The target is ribosomal RNA small subunit methyltransferase E from Oceanispirochaeta, or possibly one domain of it. The site is a largely hydrophobic helical surface with polar residues at its rim, and the binder is a 66-residue, three-helix miniprotein. All structures and rankings here are computer predictions of binding, not measurements.

Target sequence: MKRDTVKQLLVETSLSQEESVTLTGKEYHYLCRVRRVKVGEVIELKDSSEKRYNCRILEIKEDSCLIEVGELIQSHIRPYDIHLYLCLCKGKKTDLMIRQATETGVRSITLLDSDFSQVKLKEESREDHKYERWRKIIKEAQQQSGSYINTMLNPLIKFKDLPEIQSDHTIGFFCHQEKLGPSQLADIGKGYNDIHMIIGSEGGLSSGEIEILKKKGYSSLFLGDNVLRAETASLFALAAIMTTMEIT

Starting binder: MTEKQRRITELLLRKGYALAEYNRSGDPEERARAWREYDDALRQMREEFGGNDAALAAFIPQELFN

Each variant is made from the best design so far and compared with it. Substitutions are always in the binder, and the residues they touch belong to the target.

In the binder's third helix, Asp53 rests against target Ile247. What does p.Asp53Leu do?

Result: The variant ranks far worse, with no reliable pose. Leucine looks like a natural partner for isoleucine, so this contact does not explain the loss.

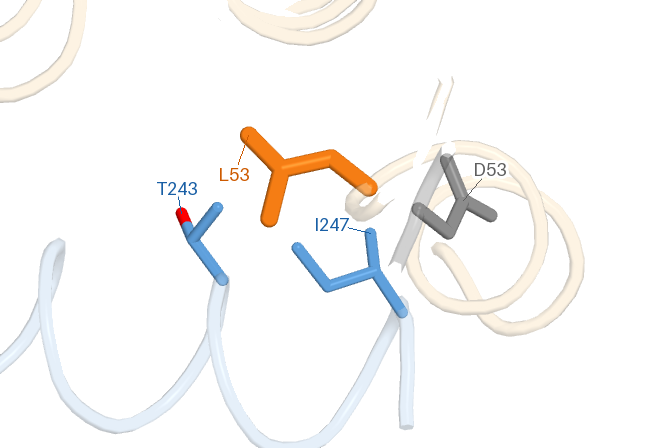
The p.Asp53Leu variant is overlaid on the earlier pose near target Thr243 and Ile247, with the old side chain gray, the new one orange and target residues blue. The close-ups each come from a single predicted structure, whose polar contacts are dashed; the discussion ignores those that don't recur across predictions.

Binder Tyr22 grazes target Glu103, Leu56 meets Ile247, Phe65 lies among Leu185, Leu221, Leu223, Phe236 and Ala240, and Asn66 hydrogen-bonds to the Ser183 backbone. How does p.Tyr22Phe/p.Leu56Pro/p.Phe65Gln/p.Asn66Arg fare?

Result: It ranks far worse and cannot be placed with confidence. Proline may break the third helix, and glutamine may be too polar for the hydrophobic patch, but neither is tested alone.

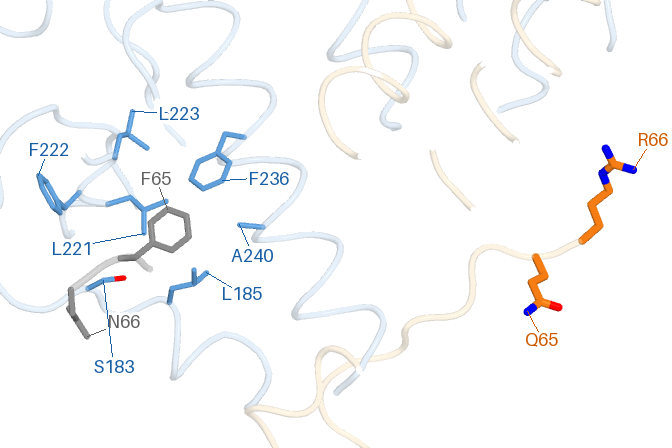
The p.Phe65Gln and p.Asn66Arg substitutions are overlaid on the earlier pose near target Ser183, Leu185 and Phe236.

Arg46, in the binder's second helix, only brushes target Glu246 and Ile247. What follows from p.Arg46Val?

Result: The ranking is far worse and the pose uncertain. Such light contact explains little, though valine's poor fit in helices could matter.

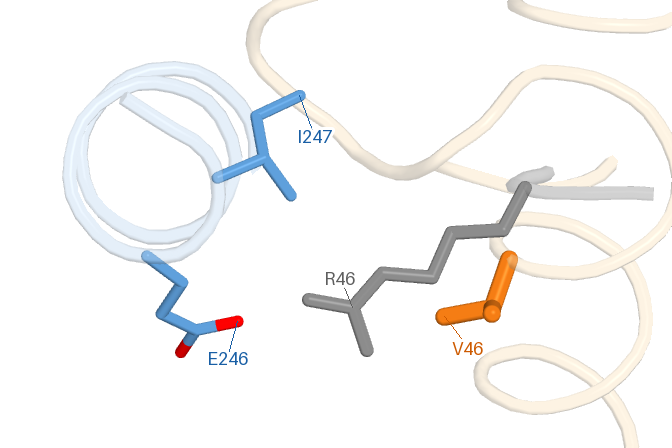
The p.Arg46Val variant is overlaid on the earlier pose beside target Glu246 and Ile247.

Binder Leu12, in the first helix, sits against target Phe236, Ala240 and Thr243. Asp27 and Ile60 make glancing contacts, and Phe65 occupies its hydrophobic patch. What about p.Leu12Trp/p.Asp27Gln/p.Ile60Gln/p.Phe65Trp?

Result: This ranks far worse, without a dependable pose. Either tryptophan could crowd the surface around target Phe236.

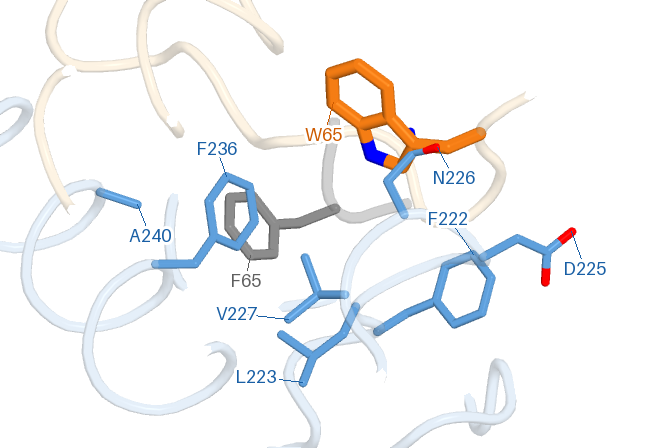
The p.Phe65Trp substitution is overlaid on the earlier pose near target Phe222, Leu223 and Phe236.

Binder Leu12 meets target Phe236, Arg24 skims Leu96 and Gln100, and Asp53 and Leu56 share Ile247. Where does p.Leu12Ile/p.Arg24Gln/p.Asp53Lys/p.Leu56Gln land?

Result: It ranks far worse, and no convincing complex emerges. Reshaping position 12 and changing the chemistry around target Ile247 are both plausible causes.

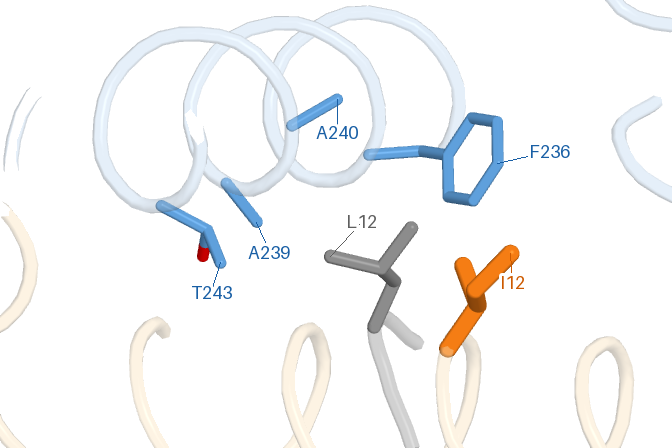
The p.Leu12Ile substitution is overlaid on the earlier pose among target Phe236, Ala239, Ala240 and Thr243.

Binder Leu19, in the first helix, leans on target Thr104, while Met1, Asp27 and Ile60 hardly reach the target. How does p.Met1Ser/p.Leu19Met/p.Asp27Leu/p.Ile60Val compare?

Result: The variant ranks worse, with an unreliable pose. The contacts single out no cause.

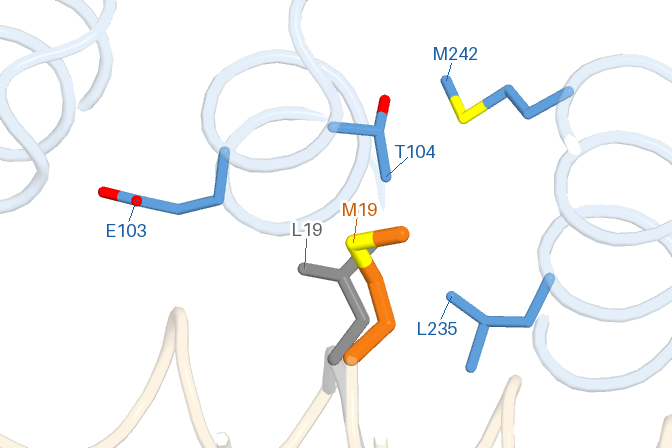
The p.Leu19Met substitution is overlaid on the earlier pose near target Thr104, Leu235 and Met242.

Lys15, in the binder's first helix, hydrogen-bonds to target Thr243 and forms a salt bridge with Glu246. What does p.Lys15Arg bring?

Result: It ranks better and is carried forward. Arginine keeps both interactions, and the backbone of binder Gly26 gains a hydrogen bond to target Thr5. The broader charged group may reach its partners more comfortably.

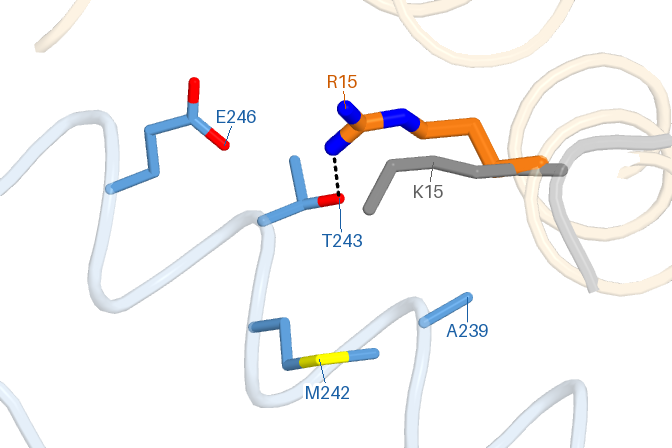
The p.Lys15Arg substitution is shown with target Thr243 and Glu246.

Ala20, further along that helix, has no consistent contact with the target. What happens with p.Ala20Met?

Result: The ranking is better, and Met20 stays. It nestles against target Gln100, Glu103, Thr104 and Leu235, probably filling space that alanine leaves empty. Binder Leu19 also reaches target Met242, although the Gly26 hydrogen bond and some Asn66 contacts disappear.

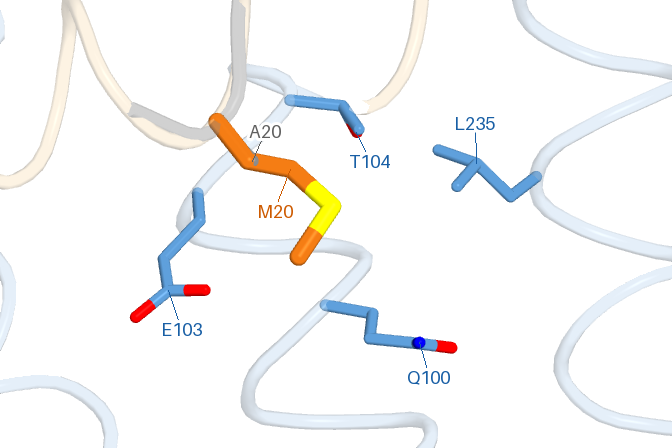
The p.Ala20Met substitution is shown among target Gln100, Glu103, Thr104 and Leu235, with the old binder overlaid on the new pose.

Binder Leu19 now touches target Thr104 and Met242, and Arg31 forms a salt bridge with target Glu44. Ser25 and Asn66, both in loops, touch only lightly. How does p.Leu19Phe/p.Ser25Pro/p.Arg31Asn/p.Asn66Leu do?

Result: It ranks far worse. Phe19 keeps the same partners and Pro25 meets target Thr5 and Gln144, but the salt bridge goes, as does the contact of binder Leu13 with target Thr232. Those losses may outweigh the gains.

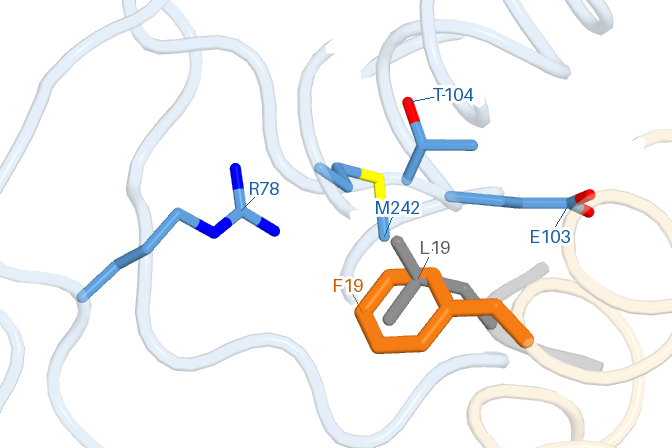
The p.Leu19Phe substitution is shown near target Thr104 and Met242.

Pro61, in the binder's third helix, rests on target Leu185 and Ala186. What is the effect of p.Pro61Asp?

Result: The variant ranks about the same and is not kept. Aspartate retains the packing and adds hydrogen bonds to target Ser183 and the Ala186 backbone. Packing lost at binder Leu13, Met45 and Phe65 may cancel the benefit.

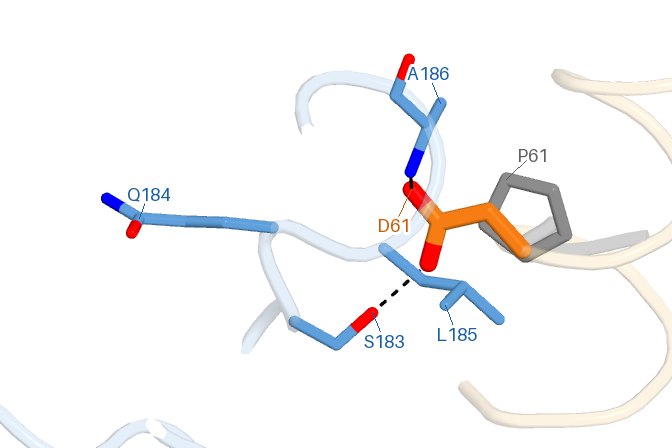
The p.Pro61Asp substitution is shown beside target Ser183, Leu185 and Ala186.

Binder Gly16 grazes target Leu235, Pro61 rests on Leu185 and Ala186, Phe65 covers its patch, and Asn66 brushes Ser183. What comes of p.Gly16Ala/p.Pro61Asp/p.Phe65Val/p.Asn66Ser?

Result: This ranks better, and all four substitutions carry forward. Ala16 meets target Leu235 and may steady the first helix. Asp61 hydrogen-bonds to Ser183 and the backbone of Leu185 and Ala186, while Ser66 bonds to the Ser183 backbone. Val65 covers less surface but keeps Leu185, Leu221, Phe236 and backbone pairing with Phe222. Since Asp61 alone changes little, the gain probably needs one or more of the others.

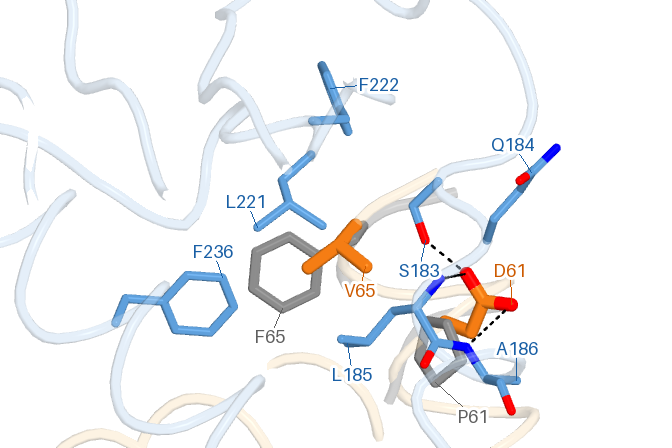
The p.Phe65Val and p.Pro61Asp substitutions are shown with target Ser183, Leu185, Leu221 and Phe236.

Binder Ala16 touches target Leu235, Asp53 touches Ile247, Val65 sits in the hydrophobic patch, and Arg43 has no lasting contact. How does p.Ala16Leu/p.Arg43Ala/p.Asp53Asn/p.Val65Phe rank?

Result: It ranks worse. Leu16 and Phe65 cover more surface, and Asn53 hydrogen-bonds to the target Ile247 backbone. However, binder Leu19 loses target Thr104 and Met242, perhaps because Leu16 displaces it. Added contacts can come at a neighbor's expense.

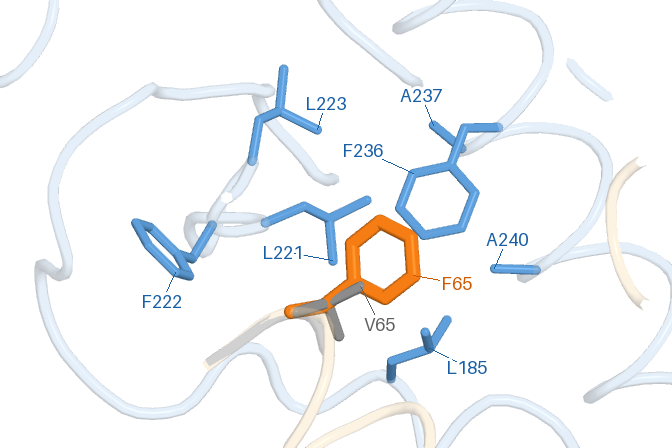
The p.Val65Phe substitution is shown among target Leu185, Leu221, Phe236 and Ala240.

Binder Arg15 engages target Thr243 and Glu246, Tyr17 lies against Leu235, and Glu21 and Pro28 make no regular contact. What about p.Arg15Lys/p.Tyr17Arg/p.Glu21Val/p.Pro28Gly?

Result: The variant ranks better and becomes the best design so far. Lys15 and Arg17 keep their predecessors' partners, and Val21 and Gly28 stay clear. Binder Ile60 and Leu64 gain packing against target Ala240 and Phe236, and Arg31 no longer sits near the like-charged target Arg52. A subtle repositioning may be responsible. Arginine does better at position 15 when tested alone, so lysine's return need not be what helps.

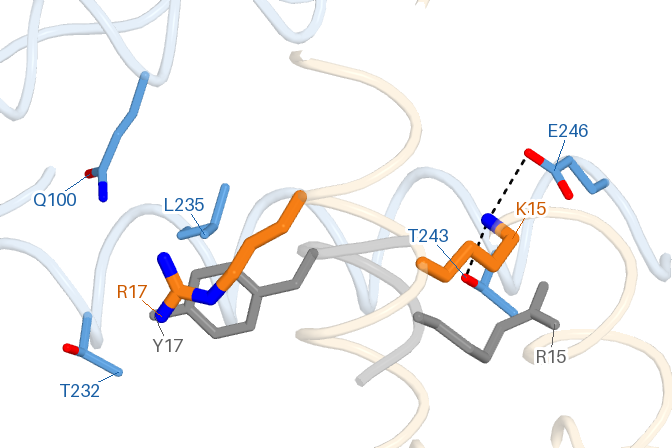
The p.Arg15Lys and p.Tyr17Arg substitutions are shown with target Leu235, Thr243 and Glu246.

Binder Leu12 and Leu13 flank target Phe236, Asn23 hydrogen-bonds to the Glu103 backbone, and Arg36 is not in steady contact. What does p.Leu12Glu/p.Leu13Val/p.Asn23Gln/p.Arg36Lys yield?

Result: It ranks far worse, with no trustworthy pose. Burying glutamate on a hydrophobic surface is a likely cost, though the other substitutions may contribute.

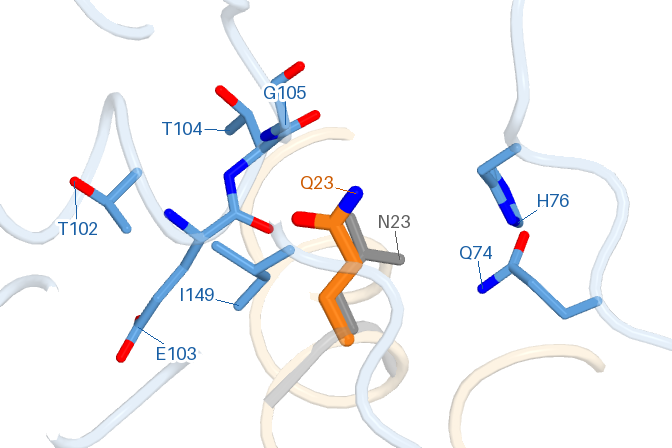
The p.Asn23Gln substitution is overlaid on the earlier pose near target Glu103, Thr104 and Ile149.

Binder Leu12 currently contacts target Phe236, Ala239 and Thr243. How does p.Leu12Trp fare alone?

Result: The ranking is far worse and the placement doubtful. Tryptophan is hydrophobic, but probably too bulky for this space.

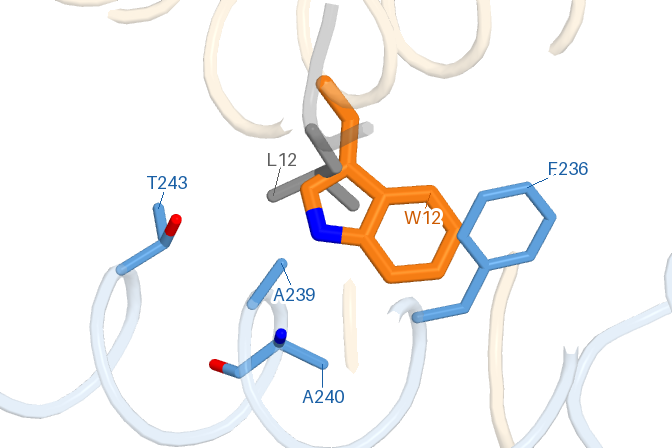
The p.Leu12Trp substitution is shown among target Phe236, Ala239, Ala240 and Thr243.

With the same leucine and neighbors as the starting point, what does p.Leu12Lys do?

Result: This too ranks far worse, lacking a credible pose. Lysine is slimmer, but would probably bury an unpaired charge.

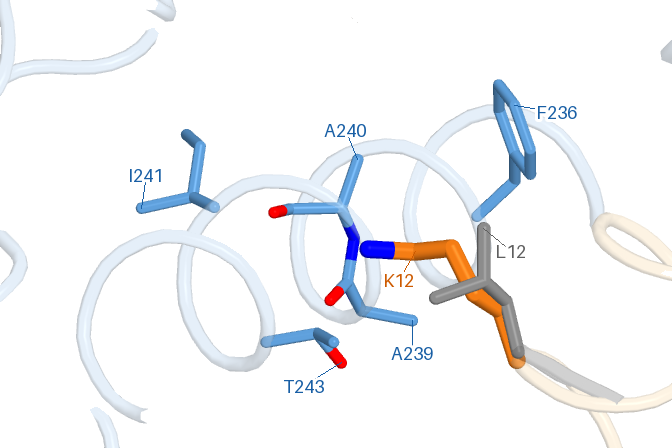
The p.Leu12Lys variant is overlaid on the earlier pose near target Phe236, Ala240 and Thr243.

Binder Leu12 meets target Phe236 and Arg17 meets Leu235, while Ser25 skims the loop around Ser145 and Leu42 grazes Thr243, Glu246 and Ile247. How does p.Leu12Phe/p.Arg17Lys/p.Ser25Ala/p.Leu42Gln compare?

Result: It ranks far worse, and its pose is unresolved. Phe12 is not isolated here, but every replacement of Leu12 accompanies a large drop, suggesting that both shape and hydrophobicity matter.

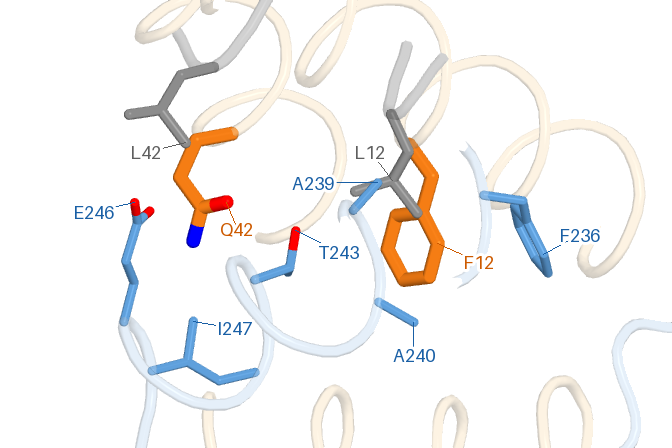
The p.Leu12Phe and p.Leu42Gln substitutions are shown with target Phe236, Thr243, Glu246 and Ile247.

The best design overall carries p.Gly16Ala/p.Tyr17Arg/p.Ala20Met/p.Glu21Val/p.Pro28Gly/p.Pro61Asp/p.Phe65Val/p.Asn66Ser. It ranks far better than the start, with a confidently predicted interface.

Final binder: MTEKQRRITELLLRKARALMVYNRSGDGEERARAWREYDDALRQMREEFGGNDAALAAFIDQELVS

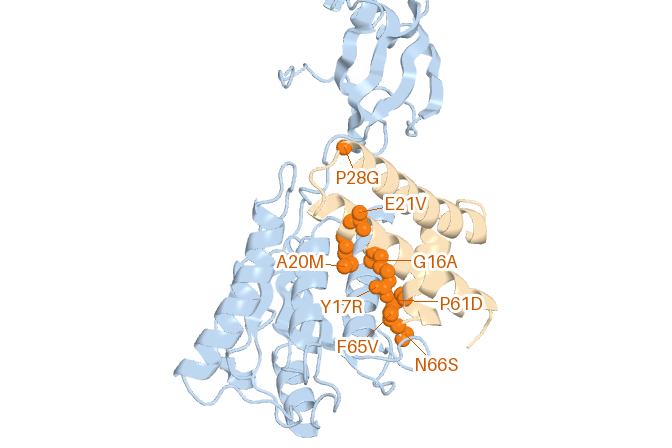
The final complex shows the target in pale blue, the binder in pale orange and side chains that differ from the start as orange spheres.

The predictions favor a binder whose first helix fits closely against the hydrophobic surface around target Leu235 and Phe236. That means leucines at binder positions 12, 13 and 19, a small residue at 16, and methionine at 20 reaching toward target Gln100 and Thr104. Position 15 suits lysine or arginine, paired with target Thr243 and Glu246.

At the binder's far end, the favored combination is hydrophobic Val65 against target Leu185, Leu221 and Phe236, with Asp61 and Ser66 hydrogen-bonding around target Ser183. Binder Asp53 and Arg46 are best left alone, although their contacts do not reveal why. Above all, the predictions argue against bulk or charge at position 12, and against assuming that more contacts make a better design.